# Nanobody design against a bacterial AraC-type arabinose-binding/dimerisation domain protein

Target sequence: MIKAYKLYTDATGNSKVVKGYVPDRQHLPAHQLEFKETPSPAAYDWHPAPCLQYVLTLSGQLEFTTSAAQVFLLKPGDVLLAADLTGAGHKWRLLDDTPWRRAYIRLHSLEDAGFIEDQEQDPL

Starting nanobody sequence: QVQLVESGGGLVQAGGSLRLSCAASGFTGEVWRMEWYRQAPGKEREGVWGTDRDGHGTRYADSVKGRFTISRDNAKNTVYLQMNSLKPEDTAVYYCNVLERIREDIFQSYWGQGTQVTVSA

The two are predicted to dock like this:
Amino acid sequence: MIKAYKLYTDATGNSKVVKGYVPDRQHLPAHQLEFKETPSPAAYDWHPAPCLQYVLTLSGQLEFTTSAAQVFLLKPGDVLLAADLTGAGHKWRLLDDTPWRRAYIRLHSLEDAGFIEDQEQDPL
Amino acid sequence: QVQLVESGGGLVQAGGSLRLSCAASGFTGEVWRMEWYRQAPGKEREGVWGTDRDGHGTRYADSVKGRFTISRDNAKNTVYLQMNSLKPEDTAVYYCNVLERIREDIFQSYWGQGTQVTVSA
Repeated sequence: MIKAYKLYTDATGNSKVVKGYVPDRQHLPAHQLEFKETPSPAAYDWHPAPCLQYVLTLSGQLEFTTSAAQVFLLKPGDVLLAADLTGAGHKWRLLDDTPWRRAYIRLHSLEDAGFIEDQEQDPL
Repeated sequence: QVQLVESGGGLVQAGGSLRLSCAASGFTGEVWRMEWYRQAPGKEREGVWGTDRDGHGTRYADSVKGRFTISRDNAKNTVYLQMNSLKPEDTAVYYCNVLERIREDIFQSYWGQGTQVTVSA
């Protein structure tokens, strides 16, 4: 199992985050790959995901905040499915001195992502 | 219901000291991080200090190095900011921010109403 986060827009228009995974050895259809680097210090204010995409973090540690005021960290090796395509979205800031190096993998549809949400029996 | 109660602000002469506190109550989940932010007139809100439940602190503002210290009382869910050698540049509204754990590594953020700190020359 490969741990992943998913950002999504809820029925009220707020961005939220859930945990899940991408299954091992699964072929996923995709149509664009972009590598990107953002030097430290860096932050980016409220925005929705520009398109449905995976974000694979290769370096840097980031704090993400959703419009529902949820907070999580992206660290090297973390996988993010950005699917909060509407509303105020999320913001992020780079927490350390290492540039955020990542790959973006654009998807046609959420069905193509292969993301499986964790089954949570107990809240915090 | 969640409540964040900030106190300890006020007017002080340069070189003086203040101790801010923020008491957090009404949380059903673990209060993981407690942080101090400040916003000076005409400026964006900036981080000052934060600490987690294990006492691991993060100083966000280089300008307060050696002058401010953070501490936390887990039994009271209260965070303190000891501010020494205050300068007029420290004049701001100081805000408490709390991260409640809702999952292993996902948190809910809450903000206090702020407490004014004014440092006169």

The site on this bacterial AraC-type domain protein consisted mostly of strand residues (Y5, V17 to K19 and A69 to V71), together with the loop residues A68 and E120. The starting nanobody met it through CDR3, from L99 to S109. Residues are numbered sequentially along each chain, without an antibody numbering scheme.

All structures and outcomes described here were computed, not measured. Each trial modified the running best, initially the starting nanobody, and was compared with it.

## Trial 1: G29->I and F107->N

G29 in CDR1 had no steady target contact, while F107 in CDR3 packed on target V71 and shared a backbone hydrogen bond with it. The predicted effect was strongly negative, and both changes were dropped. The variant could not be placed confidently on the target. Losing an aromatic ring against valine is a plausible cause, although the loss of a flexible glycine may also have mattered.

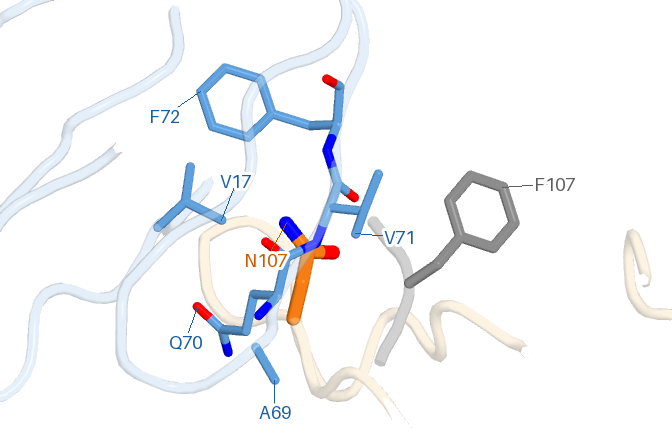
F107->N laid onto the earlier design's pose near target Q70, V71 and F72, with the old side chain gray, the new one orange and target residues blue. Only one of the repeated predictions is pictured each time, with dashes for its possible hydrogen bonds; only those that persist from model to model count as bonds in the text.

## Trial 2: R103->P

R103 in CDR3 lay against target E120 and formed a salt bridge with it. The proline variant scored below the running best and was discarded. No reliable pose emerged. Proline removes the positive charge and restricts the backbone, either of which could have unsettled the loop.

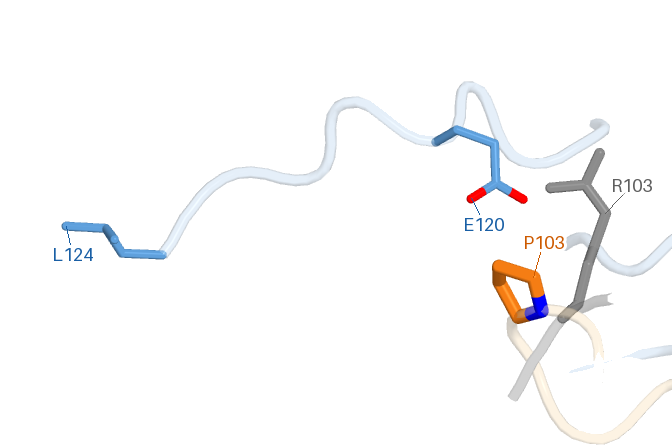
R103->P with target E120 and L124.

## Trial 3: R101->W

R101 sat in CDR3 without a lasting contact to the target. The calculation heavily disfavored tryptophan, so arginine stayed. The variant had no dependable pose, and lost contacts cannot explain the result. The bulky ring may have disturbed the shape of the loop.

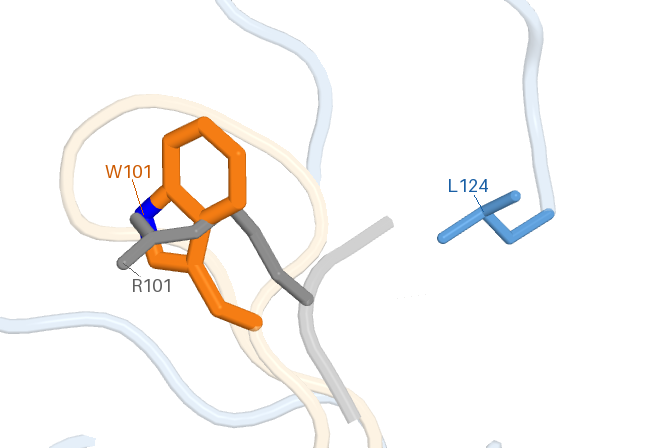
R101->W with target L124.

## Trial 4: W49->A and S109->A

Framework residue W49 had no steady target contact. S109 in CDR3 packed on target A69 and made a backbone-to-backbone hydrogen bond with it. This variant was expected to be a stronger binder and became the running best.

A109 kept both interactions, suggesting that the serine hydroxyl was dispensable, and A49 remained out of contact. The contacts do not explain the gain, and neither change was tested alone.

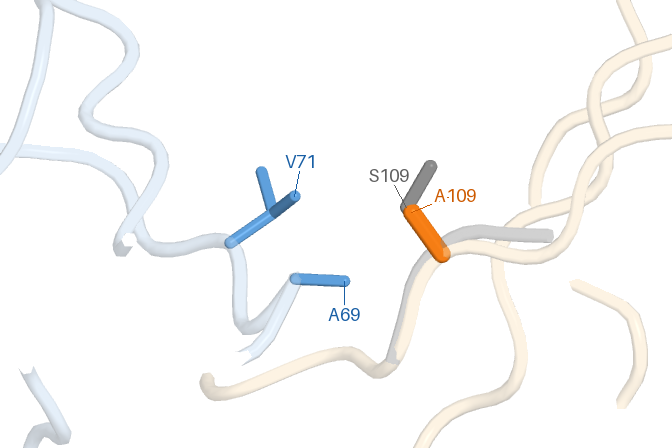
S109->A with target A69 and V71.

## Trial 5: L99->I and D105->S

In CDR3, L99 rested on target V71. D105 formed salt bridges with target K3 and K19, hydrogen-bonded to Y5, and packed on Y5 and K19. The pair scored far below the running best and was not kept. Its placement was uncertain. Serine may have been too short to reach target Y5, or isoleucine's branch near the backbone may have fitted poorly against V71.

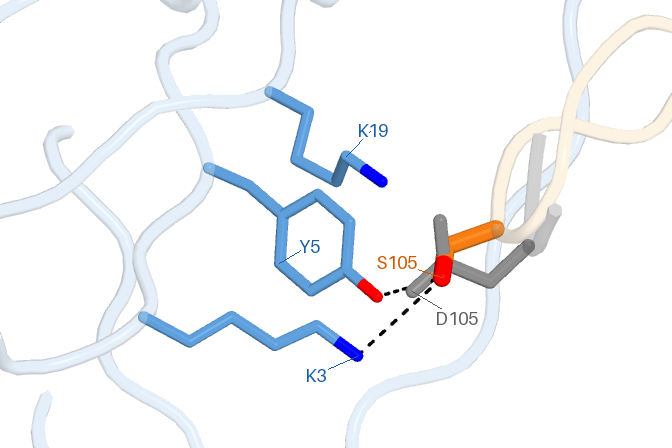
D105->S with target K3, Y5 and K19.

## Trial 6: D105->N

Here D105 alone was changed, again starting from its contacts with target K3, Y5 and K19. The predicted effect was positive, and N105 was carried forward.

Asparagine gave up the salt bridges but kept the hydrogen bond and packing with target Y5. It also packed on target L73 and hydrogen-bonded to that residue's backbone. The amide is close to aspartate in size but can donate hydrogen bonds as well as accept them, which probably suited this spot better than a negative charge.

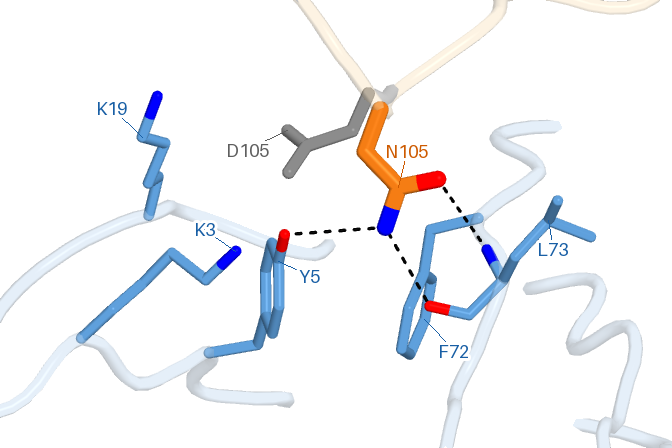
D105->N with target K3, Y5, K19 and L73.

## Trial 7: R103->Y and Q108->L

By this point R103 only grazed target E120 and D122. Q108, also in CDR3, hydrogen-bonded to the backbone of target A68 and A69. The variant was expected to be a much weaker binder and was set aside.

Y103 packed on target K19 and E120 and hydrogen-bonded to D118, while L108 packed on A69 and Q70. The nanobody's E104 also gained packing on target K19. However, the glutamine's hydrogen bonds were gone, and N105 lost its contacts with target Y5 and its bond to the L73 backbone. The added packing apparently could not replace these polar interactions.

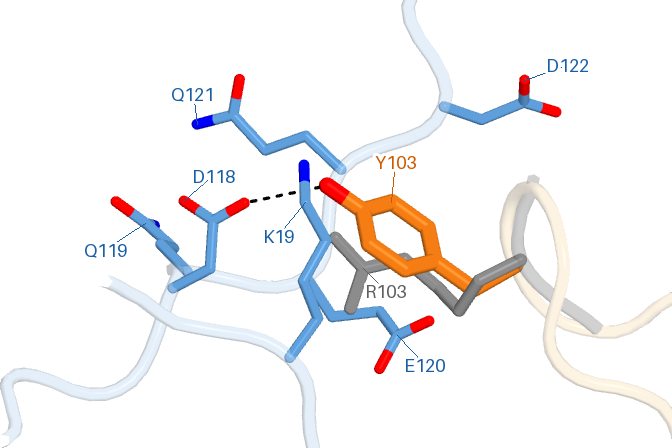
R103->Y with target K19, D118, E120 and D122.

## Trial 8: R101->T, I102->L and I106->V

Within CDR3, R101 had no steady contact, I102 brushed target Q70, and I106 packed on target V17 and V18. The variant scored about level with the running best, which stayed in place.

T101 made no steady contact either, L102 packed on target Q70, and V106 lay against V17 and K19. The nanobody's E104 gained a backbone hydrogen bond to target K19, but A109 lost its packing on target A69. Small gains and losses may have cancelled.

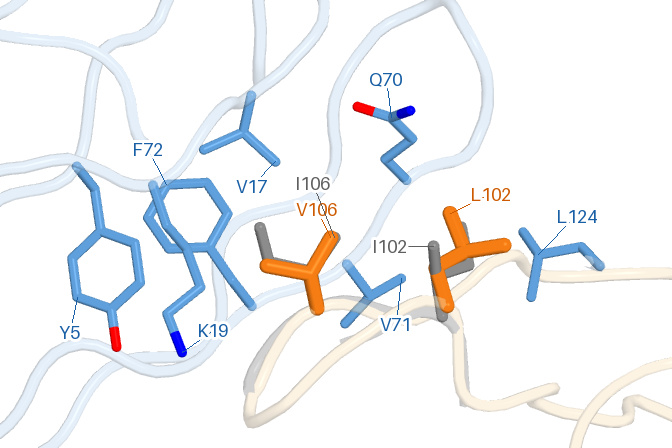
I106->V and I102->L with target V17, K19 and Q70.

## Trial 9: L99->I and A109->D

L99 packed on target V71, and A109 lay on target A69, joined to it by a backbone hydrogen bond. The calculation strongly disfavored the combination, and it was rejected. No trustworthy pose was found. Aspartate may have been costly to bury against alanine, but L99->I was shared with trial 5 and could have contributed to both results.

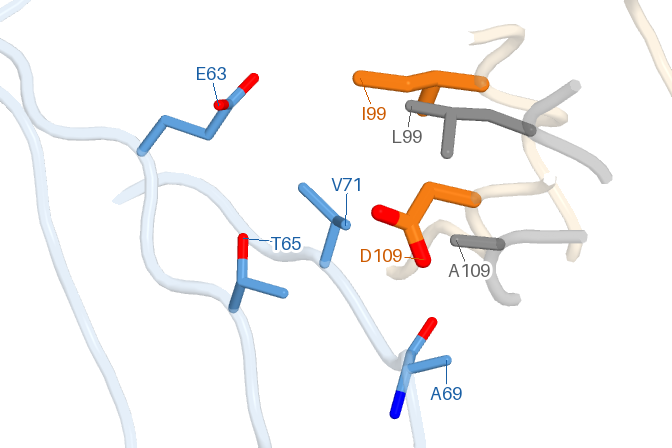
A109->D and L99->I with target A69 and V71.

## Trial 10: I102->V, I106->V and F107->W

I102 lightly touched target Q70, I106 covered V17 and V18, and F107 made its packing and backbone contacts with V71. These changes had a large negative predicted effect and were abandoned. The binding pose was unresolved. Since V106 had been tolerated in trial 8, the larger ring at 107 or the shorter side chain at 102 seems the likelier cause.

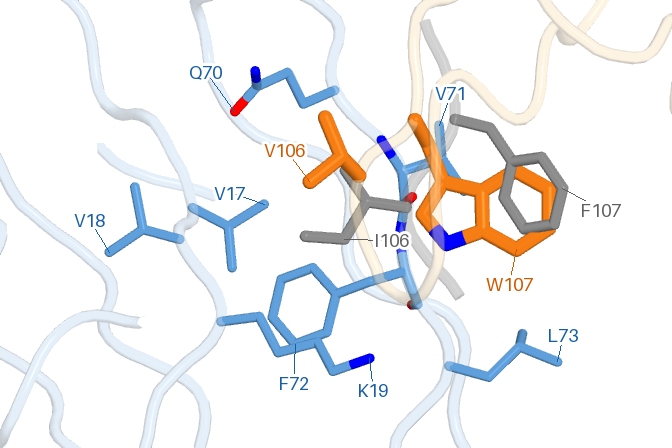
F107->W and I106->V laid onto the earlier design's pose, with target V17, V18 and V71.

## Trial 11: N105->F and F107->V

N105 hydrogen-bonded to and packed on both target Y5 and L73, while F107 was paired with target V71. The variant fell far below the running best and was not retained. It had no convincing pose. Phenylalanine cannot make the amide's hydrogen bonds and valine offers less surface than an aromatic ring, so both changes may have hurt.

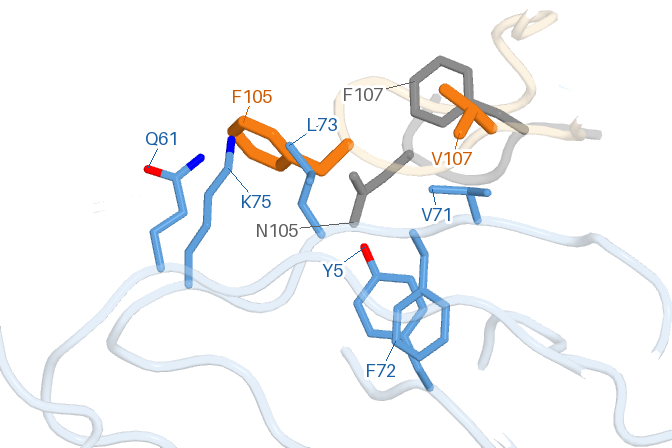
N105->F and F107->V laid onto the earlier design's pose, with target Y5, V71 and L73.

## Trial 12: Q108->Y

The Q108 side chain hydrogen-bonded to the target backbone at A68 and A69. With tyrosine, the nanobody was expected to be a weaker binder, so glutamine remained.

Y108 packed on target A69 without those bonds, and the nanobody's I106 lost contact with target V18. Together with trial 7, this suggests that the exposed target backbone was better served by an amide than by packing.

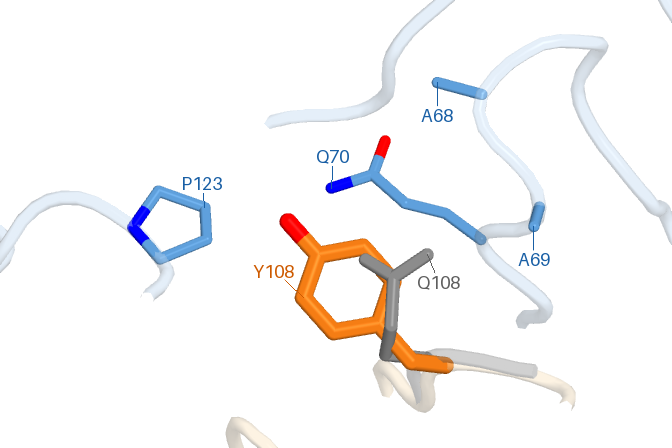
Q108->Y with target A68, A69 and Q70.

## Trial 13: I102->L, F107->I and A109->P

I102 was in marginal contact with target Q70. F107 and A109 packed on target V71 and A69, respectively, and hydrogen-bonded to them through the backbone. The calculation disfavored this set by a wide margin, and the running best stood. The variant's position on the target was unclear. Proline has no backbone NH and could have disrupted the strand-like pairing, while isoleucine removed the ring at 107.

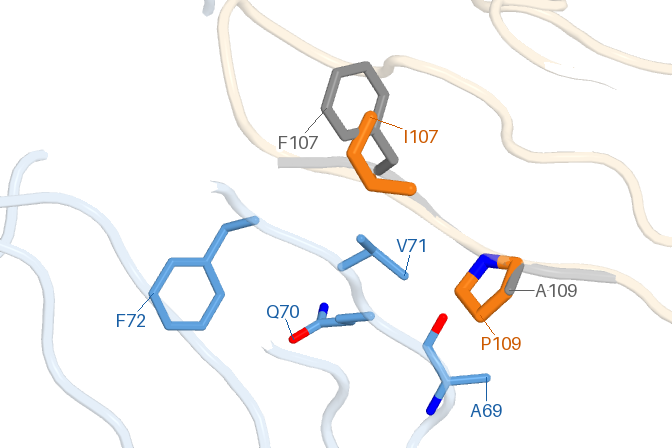
F107->I and A109->P laid onto the earlier design's pose, with target A69 and V71.

## Trial 14: N105->M and I106->D

N105 bridged target Y5 and L73, and I106 sat on target V17 and V18. The predicted effect was sharply negative, and neither change was kept. A confident pose was again lacking. Methionine removed the hydrogen-bonding amide and aspartate put a charge where a hydrophobic side chain had met two valines; either could account for the loss.

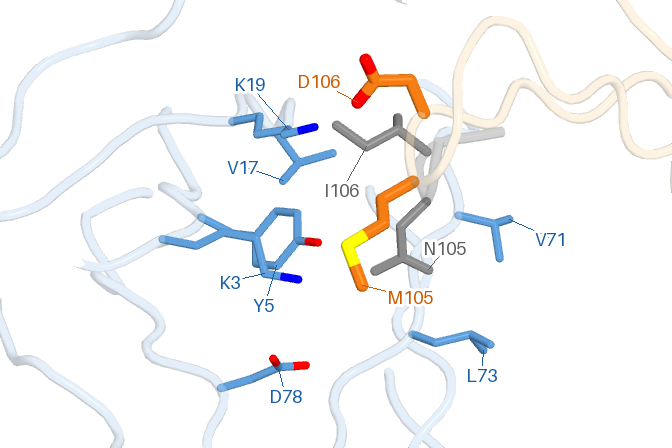
N105->M and I106->D laid onto the earlier design's pose, with target Y5, V17 and L73.

## Trial 15: I106->E, F107->Y and A109->G

I106 packed on target V17 and V18, while F107 and A109 paired with target V71 and A69. A far weaker binder was expected from this combination, which was discarded. No well-defined pose was obtained. An acid at 106 may have suited the valines poorly despite target K19 nearby, but the added hydroxyl at 107 and the flexibility at 109 cannot be ruled out.

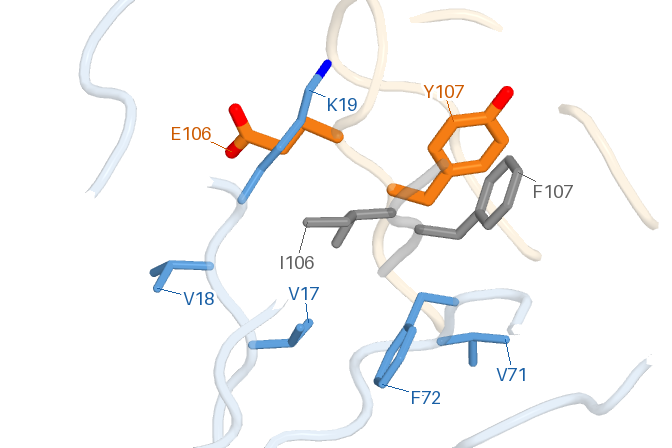
I106->E and F107->Y laid onto the earlier design's pose, with target V17, V18, K19 and V71.

## Trial 16: T51->I

T51 in CDR2 had no steady contact with the target. The predicted effect was essentially neutral, and threonine was retained. Isoleucine also stayed out of contact, which probably explains why it mattered so little.

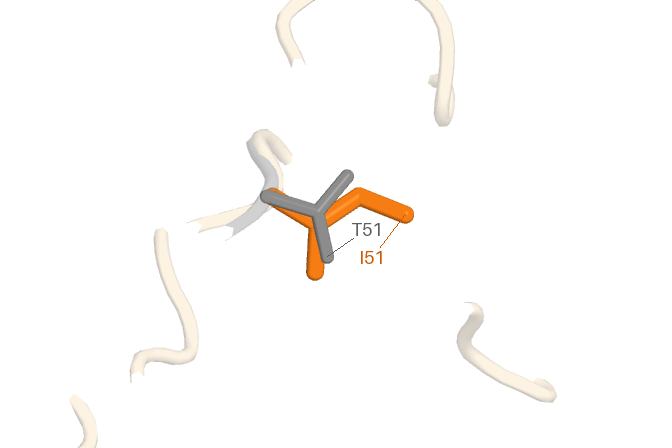
T51->I, with no target residue close enough to be drawn.

## Trial 17: I102->L

I102 made only glancing contact with target Q70. The calculation neither favored nor disfavored leucine, leaving the running best unchanged. L102 touched target Q70 just as lightly, so the two isomers appeared interchangeable in this setting.

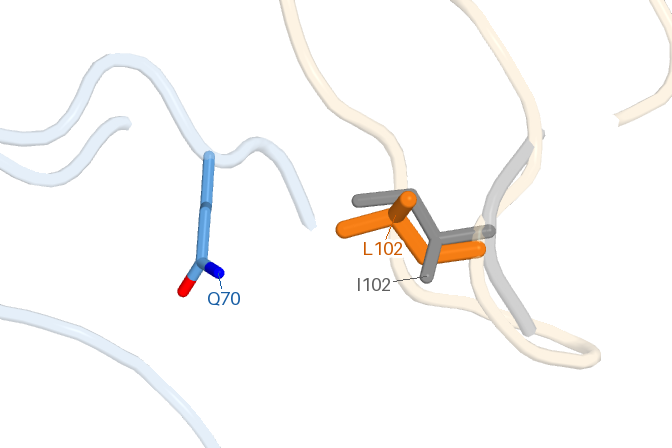
I102->L with target Q70.

## Trial 18: D52->E, R101->T and I102->L

Neither D52 in CDR2 nor R101 in CDR3 contacted the target steadily, and I102 just reached target Q70. The variant scored above the running best and replaced it.

E52 and T101 made no steady contacts, but L102 packed on target Q70. R103 regained its salt bridge with target E120, and E104 gained a backbone hydrogen bond to target K19, although N105 lost its packing on target Y5. CDR3 may have settled into a better position. I102->L had been neutral alone and the other changes were never isolated, so the credit belongs to the set.

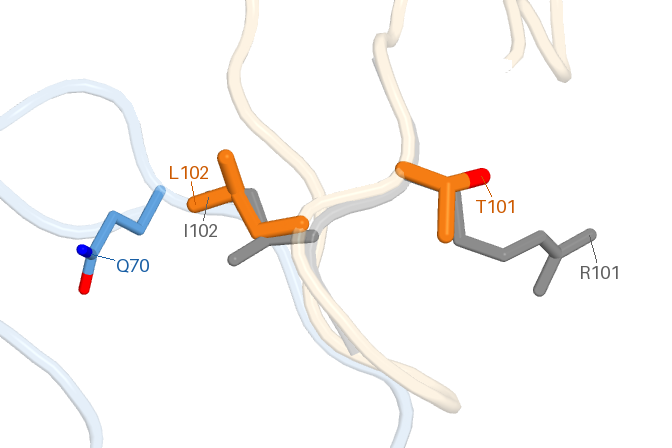
I102->L and R101->T with target Q70.

## The resulting design

The overall best came from trial 18 and carried W49->A, D52->E, R101->T, I102->L, D105->N and S109->A. It was expected to be a much stronger binder than the starting nanobody, though its modelled interface was only moderately confident.

Final sequence: QVQLVESGGGLVQAGGSLRLSCAASGFTGEVWRMEWYRQAPGKEREGVAGTERDGHGTRYADSVKGRFTISRDNAKNTVYLQMNSLKPEDTAVYYCNVLETLRENIFQAYWGQGTQVTVSA

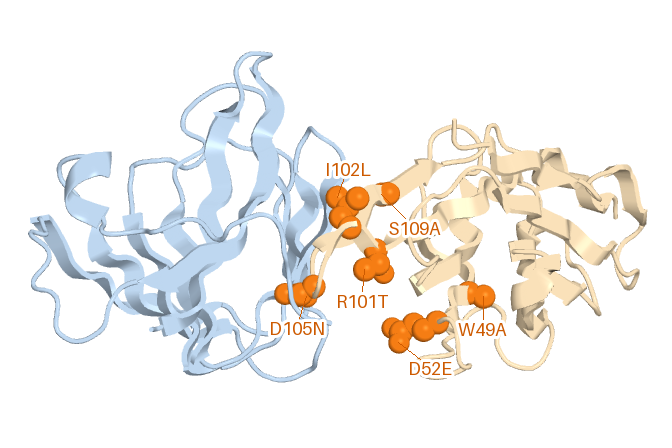
The whole final complex, with the target pale blue, the nanobody pale orange and side chains that differ from the start as orange spheres.

## What the predictions favor at this site

The predictions favor a CDR3 that pairs backbone to backbone with target V71 and A69, through F107 and a small residue such as alanine at 109. They favor amides on either side of F107: asparagine at 105 for target Y5 and L73, and glutamine at 108 for the target backbone at A68 and A69. Single changes support both choices.

Hydrophobic side chains supplied the packing, with L99 and F107 on target V71, I106 on V17 to K19, and L102 on Q70. Salt bridges joined R103 to target E120 and E104 to target K19. In CDR1, R33 paired with target E63 but also lay near the like-charged R93; neither R33 nor E104 was varied.

The calculations argue against tryptophan at 101, proline at 103 and tyrosine at 108. They also disfavored every variant with a replacement for F107, isoleucine at 99, an acid at 106, a nonpolar residue at 105, or aspartate, proline or glycine at 109. Those changes always came with others, so their individual costs remain uncertain.